Swapping side chains on a minibinder for a BrnT family toxin

The target was a BrnT family toxin from Pseudomonadota, possibly a single domain of it.

Target sequence: MQIEHDETKRLKTLQERGLDFARAGEIFDGTEWTWPDDRQDYDEPRFITFGFLDARLVALVWTERNGKCRIISMRKANDREQASYKRAMD

Starting minibinder, 91 residues: MSRHRELFEEAVRVLRERAGDSPLIRRFLELLEEHYEKGDVSKSFLGSLIFEVKRKGDIDRFLRRIVEMAPNSPFKNRSFLEALRELFERQ

The predicted pose of the binder on its target:
Amino acid sequence: MQIEHDETKRLKTLQERGLDFARAGEIFDGTEWTWPDDRQDYDEPRFITFGFLDARLVALVWTERNGKCRIISMRKANDREQASYKRAMD
Amino acid sequence: MSRHRELFEEAVRVLRERAGDSPLIRRFLELLEEHYEKGDVSKSFLGSLIFEVKRKGDIDRFLRRIVEMAPNSPFKNRSFLEALRELFERQ
Repeated sequence: MQIEHDETKRLKTLQERGLDFARAGEIFDGTEWTWPDDRQDYDEPRFITFGFLDARLVALVWTERNGKCRIISMRKANDREQASYKRAMD
Repeated sequence: MSRHRELFEEAVRVLRERAGDSPLIRRFLELLEEHYEKGDVSKSFLGSLIFEVKRKGDIDRFLRRIVEMAPNSPFKNRSFLEALRELFERQ
């Protein structure tokens, strides 16, 4: 899967959260989960993928654009999301 | 044809190719069609489903995870989500 992103957003997220959009491909390692982002009625499907970066569970928001994974945002998963991920790992 | 309708038709098409894999997929198809007609199925859900099918994912596992993560998800179609939950409780 090819990754694309806005460079300004990448740098801001890296500075503020220590998470680099350029490393988003590492999350798609077969242990990740992807689901709908229904916060709004977007024009195109938007997704949230939970997966690991440096052994930390992160939430990646993205959309498909021209056959590529366009990164919208990346954050650490909260405690409830981590618990839910562990339960589904059975 | 609207984008929503395009996604729905694509989702149904790819799922039917998997319908022989389990009775759950056939029952889910019926549920999906019903709730789409009610306006309960989002474009993002349809897109996520298509993504999972095309990467040859485990659809049963995908749907179970949707139900499990729902309290922490911005999933707004709660009647559809409850129908999904009931689908698994009959297993």

Every structure and effect described here came from a computed prediction, and none was measured.

The first candidate swapped R to K at position 3, in the binder's first helix, where the arginine lay against target E44 and formed a salt bridge with it. Introduced into the binder, the swap lowered predicted affinity, so the starting design remained the incumbent, the best design so far. Lysine kept the salt bridge but lost the packing, suggesting that arginine offered more than its charge.

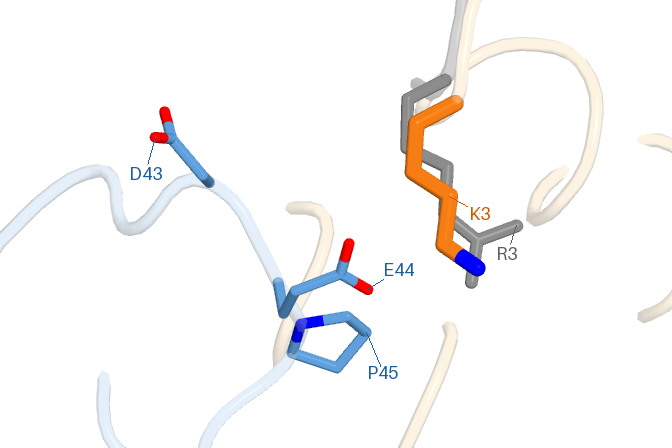
R to K at position 3 beside target D43, E44 and P45, with the old side chain gray, the new one orange and target residues blue. In every panel, a dashed line is a polar contact in that particular model; the text goes by what most predictions agree on, which may be fewer bonds.

Candidate 2 changed S to A at position 48, in helix 3, where the serine rested on target P36 and F47. This variant was predicted to be about as good a binder as the incumbent, which stayed. Alanine touched the same residues, so the serine hydroxyl probably contributed little.

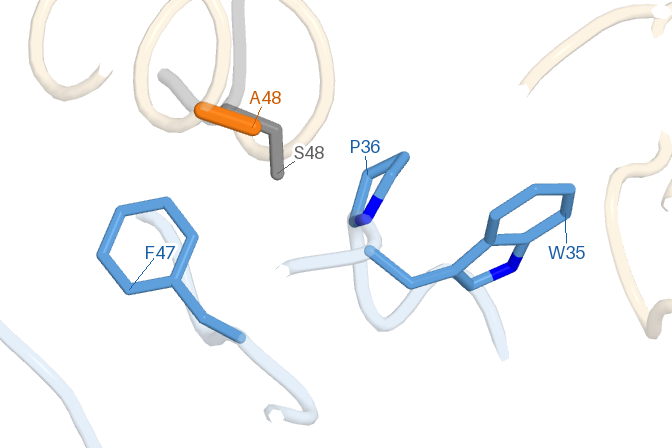
S to A at position 48, with target W35, P36 and F47.

Candidate 3 combined F to K at position 45 with K to H at position 76. F45, in helix 3, sat on target P36, while the loop residue K76 only grazed target D38. Predicted binding deteriorated sharply versus the incumbent. No reliable bound arrangement emerged. Putting a charge against a nonpolar proline ring was a plausible cause, but neither swap was tested alone.

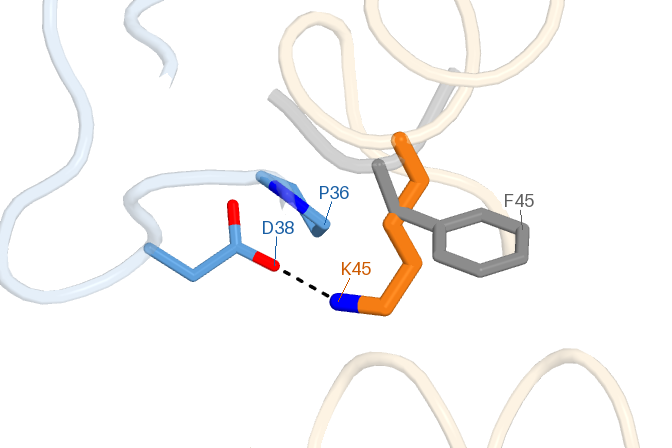
F to K at position 45, with target P36 and D38.

Next came F to T at position 51 and R to Y at position 65. In helix 3, F51 nestled against target M1, T34 and W62, and in helix 4, R65 leaned on target W33. Together the swaps severely compromised predicted affinity and were dropped. The complex was too uncertain to read contacts from. Threonine may have been too small to replace the ring, though the tyrosine could also have interfered.

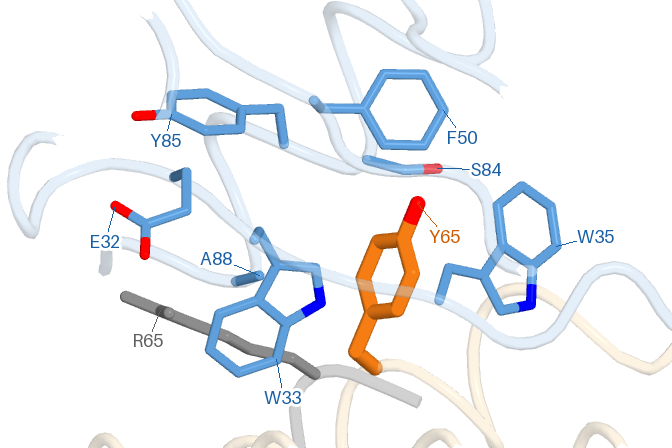
R to Y at position 65, with target residues including E32, W33, W35 and A88.

Candidate 5 swapped S to L at position 48, again replacing the serine that touched target P36 and F47. The variant was a better predicted binder and became the incumbent. Leucine kept both contacts and also reached target T34 and W35, so its larger nonpolar side chain probably covered this strand more fully. Elsewhere, binder R65 gained a hydrogen bond to the backbone of target E32, while binder F45 and F51 gave up some packing.

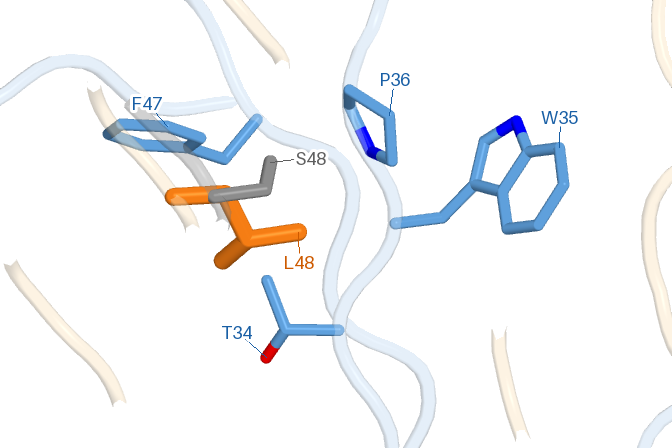
S to L at position 48, with target T34, W35, P36 and F47.

Candidate 6 paired R to K at position 55 with F to I at position 75. R55, in helix 3, formed a salt bridge with target E32, and the loop residue F75 lay on target W35. Predicted binding held steady, and the incumbent stayed. Lysine preserved the bridge and isoleucine touched target W35 and P36, so each apparently retained the relevant chemistry.

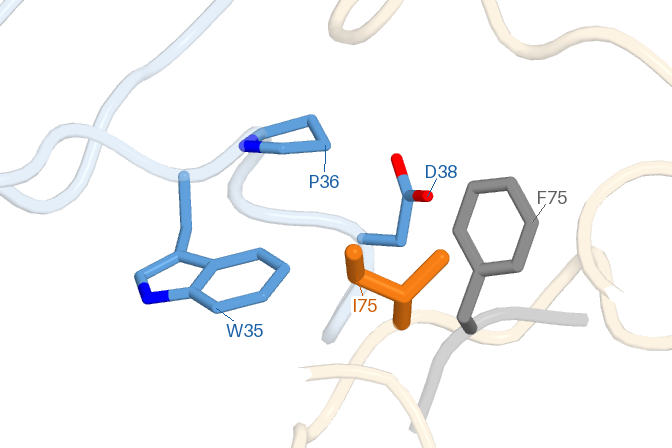
F to I at position 75, with target W35, P36 and D38.

Candidate 7 carried L to F at position 48 and A to R at position 70. L48 covered target T34, W35, P36 and F47, while A70, in a loop, just brushed target W35. The swaps left predicted affinity about the same and were not kept. Phenylalanine met the same residues as leucine, and arginine still only skimmed target W35. The patch facing position 48 seemed able to accommodate a ring.

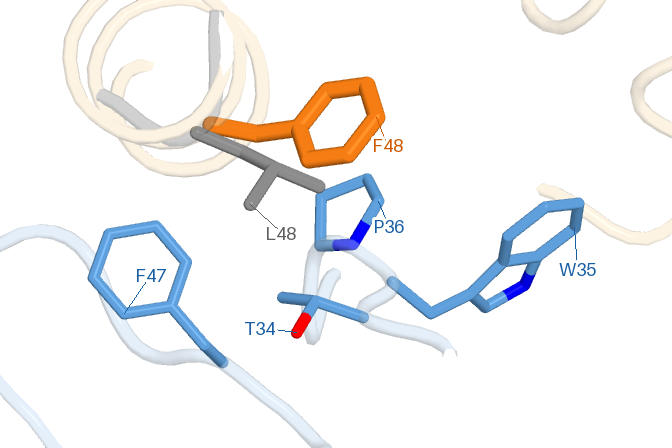
L to F at position 48, with target T34, W35, P36 and F47.

Candidate 8 changed neighbors in helix 3: G to Y at position 47 and L to N at position 48. The glycine scarcely reached target P45 and F47, next to the leucine on its largely nonpolar patch. This variant was predicted to be a far worse binder than the incumbent, and it could not be placed confidently on the target. Crowding by tyrosine, a polar amide on a greasy surface, or both could have been responsible.

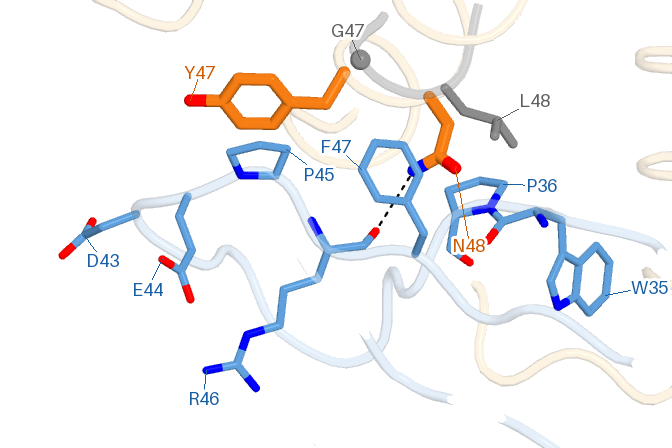
G to Y at position 47 and L to N at position 48, with target residues including W35, P36, P45 and F47.

Candidate 9 made a single swap, L to D at position 48, opposite target T34, W35, P36 and F47. Predicted binding fell steeply versus the incumbent, leaving no trustworthy complex to inspect. Burying a carboxylate against nonpolar rings means stripping away its water with little in return, which likely explained the loss.

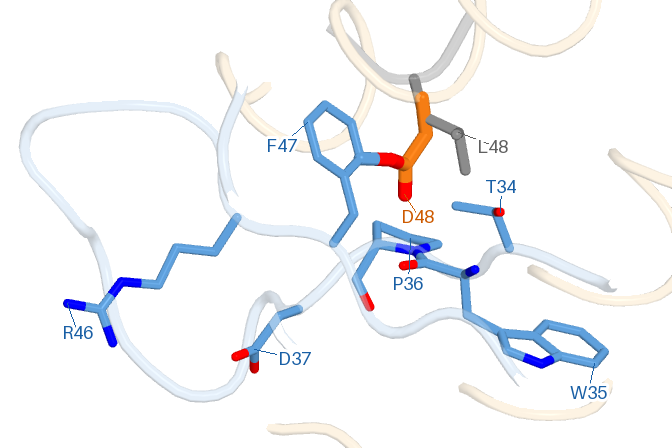
L to D at position 48, with target residues including T34, W35, P36 and F47.

Candidate 10 joined L to A at position 48, on that same patch, with A to R at position 70, at the fringe of target W35. The pair reduced predicted affinity and was set aside. A48 reached only target P36 and F47, although R70 now lay against target W35 and P36 and hydrogen-bonded to the proline's backbone. Candidate 7 differed only in having phenylalanine at position 48, which pointed to lost bulk there as the cause.

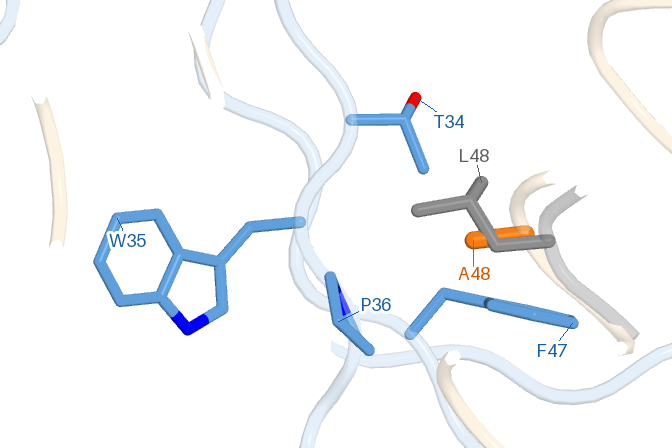
L to A at position 48, with target T34, W35, P36 and F47.

Candidate 11 swapped L to V at position 48 and E to V at position 68. The leucine spanned target T34, W35, P36 and F47, and E68, in helix 4, made only glancing contact with target R87. The variant was a better predicted binder, and both valines passed into the new incumbent. V48 kept all of leucine's partners, V68 settled against target R87, and binder F51 picked up target F28 and T34. A snugger fit may have helped, but the credit could not be divided between the swaps.

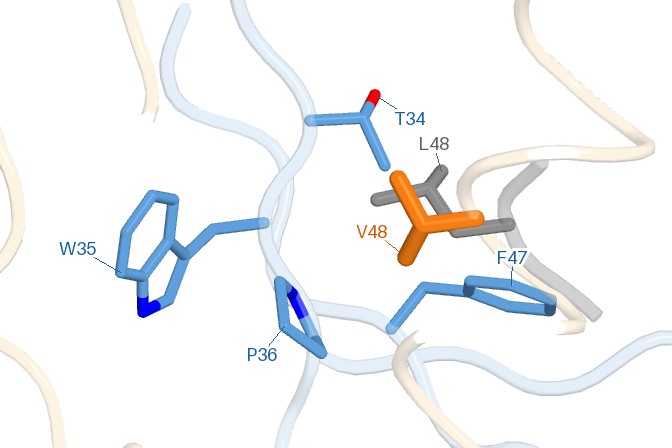
L to V at position 48, with target T34, W35, P36 and F47.

Candidate 12 combined E to F at position 52 with R to T at position 65. E52, in helix 3, grazed target T34, while R65 rested on target W33 and A88. Predicted binding deteriorated versus the incumbent. The new residues had the same partners, but hydrogen bonds from binder N72 to target S84 and from binder S73 to target W35 disappeared. The harm may therefore have been indirect.

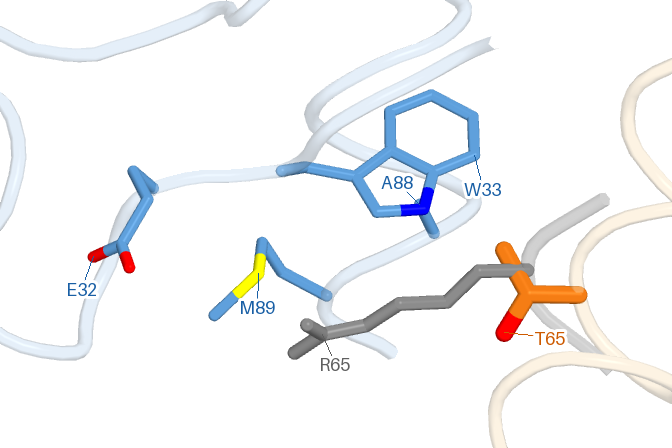
R to T at position 65, with target E32, W33, A88 and M89.

Candidate 13 swapped S to K at position 73, a loop site that both touched and hydrogen-bonded to target W35. Predicted affinity was roughly conserved, and the incumbent stayed. Lysine remained against the tryptophan but traded the hydrogen bond for a salt bridge with target E81. Some packing was lost elsewhere, so gains and losses may have canceled.

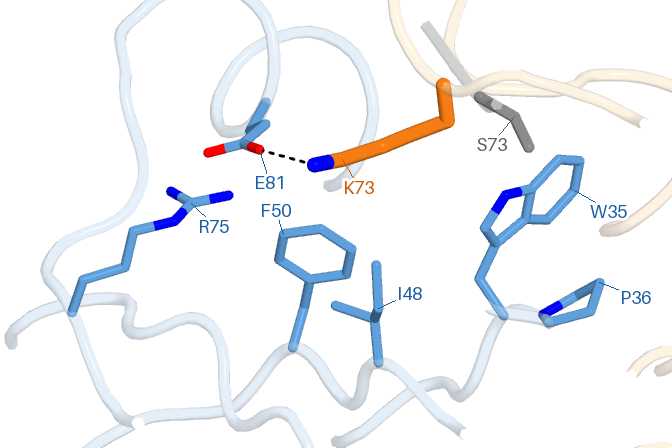
S to K at position 73, with target residues including W35, F50 and E81.

Candidate 14 changed F to N at position 75, where the ring lay on target W35 and P36. This variant was predicted to be a better binder and took over as incumbent. Asparagine made no lasting contact with the target, but binder A70, P71 and L81 all gained packing against target W35. Removing the ring perhaps let them close around the tryptophan, whereas the isoleucine tried earlier had stayed on it.

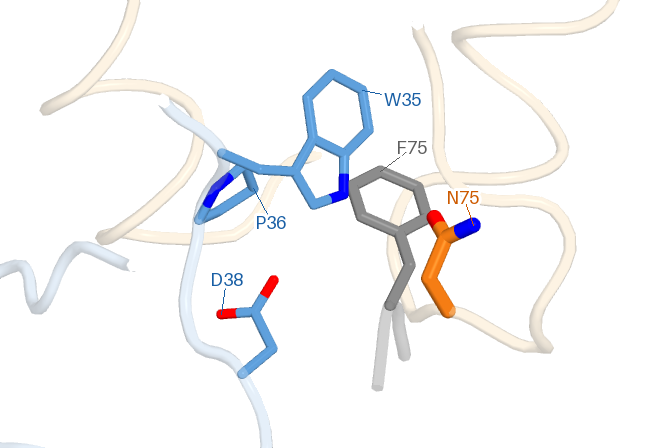
F to N at position 75, with target W35, P36 and D38.

Candidate 15 swapped A to L at position 70, where the alanine now sat on target W35. Predicted binding held level with the incumbent, so alanine stayed. Leucine additionally reached target F50 and E81, but binder M69 lost target W33 and A88. The extra bulk seemed to relocate packing without a net benefit.

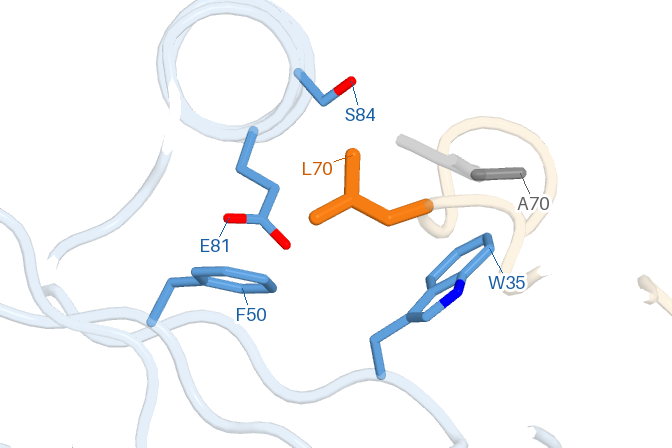
A to L at position 70, with the old binder laid onto the new pose beside target W35, F50, E81 and S84.

Candidate 16 paired L to Y at position 7 with L to V at position 81. L7, in helix 1, touched target P45, and L81, in helix 5, touched target W35. The swaps weakened predicted affinity and were discarded. Tyrosine kept the proline contact and hydrogen-bonded to target E44, but the shorter valine hardly reached target W35, and binder K43 lost its salt bridge with target D41. Those losses may have outweighed the new contacts.

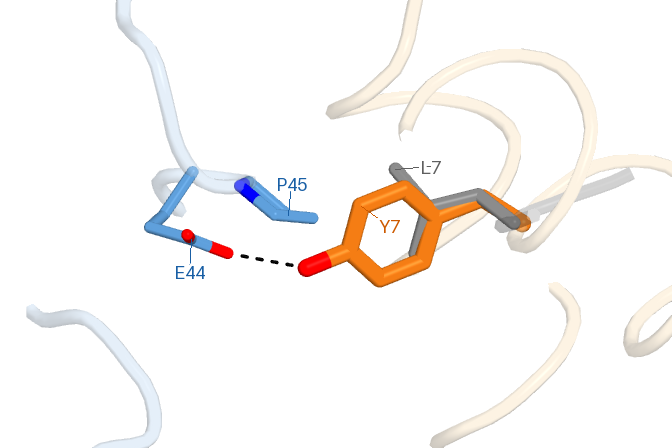
L to Y at position 7, with target E44 and P45.

Candidate 17 carried S to D at position 42 and R to G at position 55. The loop serine hydrogen-bonded to target D38, and the arginine formed the salt bridge with target E32. The variant was a much worse predicted binder than the incumbent. Both interactions vanished, with D42 only brushing target D38 and D41 and glycine making no stable contact. Repulsion between acids, the missing bridge and a helix loosened by glycine were all plausible contributors.

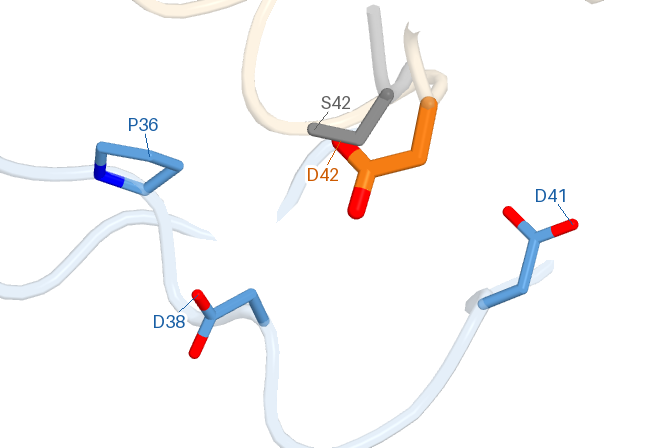
S to D at position 42, with target P36, D38 and D41.

Candidate 18 swapped K to P at position 43 and F to W at position 51, both in helix 3. K43 formed a salt bridge with target D41, hydrogen-bonded to the backbone of target Y42 and leaned on target D43, while F51 met target M1, F28 and W62. Predicted binding declined versus the incumbent. Tryptophan kept the same partners, whereas proline only skimmed target Y42, D43 and P45. Losing the lysine's interactions seemed the likelier cause, even though binder K76 took over the bridge to target D41.

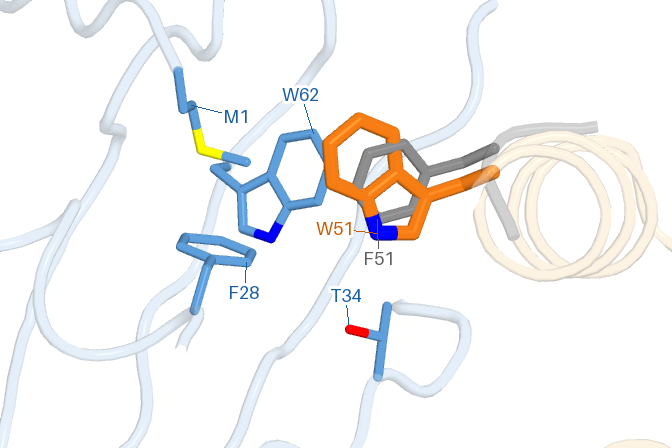
F to W at position 51, with target M1, F28, T34 and W62.

The best design overall was candidate 14, carrying S to V at position 48, E to V at position 68 and F to N at position 75. It was predicted to bind far better than the start, with a confidently modeled interface.

Final sequence: MSRHRELFEEAVRVLRERAGDSPLIRRFLELLEEHYEKGDVSKSFLGVLIFEVKRKGDIDRFLRRIVVMAPNSPNKNRSFLEALRELFERQ

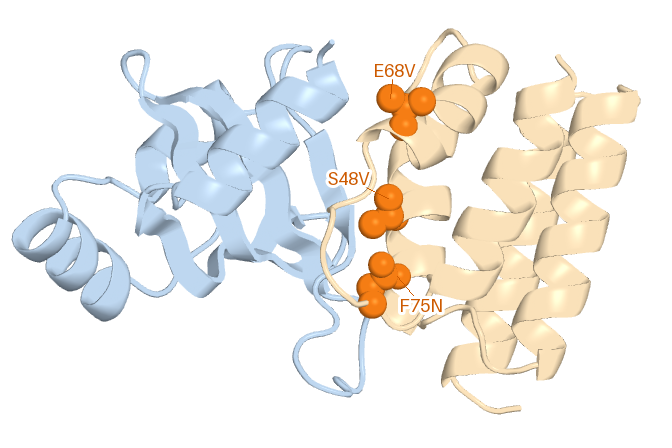
The final complex, with the target pale blue, the binder pale orange and side chains that differ from the start as orange spheres.

The predictions favored a binder that covered the target's W33 to P36 strand with nonpolar side chains. The clearest preference was at binder position 48, where leucine did well, as did valine and phenylalanine in paired swaps. Serine and alanine reached less of the patch, and aspartate was strongly disfavored. Binder F45, I66, M69, A70, P71 and L81 completed the cover, while F51 supplied a ring for target M1, F28 and W62. At position 75, asparagine was preferred to phenylalanine despite making no steady contact.

Around that core, the favored design met the target's acids with positive or hydrogen-bonding partners: binder R3 for target E44, S42 and N77 for target D38, K43 for target D41, and R55 for target E32. The predictions argued against charge on the nonpolar patch, an acid at position 42, and giving up the side chains at 43, 45, 51, 55 or 81 for smaller or chemically unlike ones, although most of those warnings came from paired swaps. Longer side chains at 70 and 73 could add contacts but brought no predicted gain.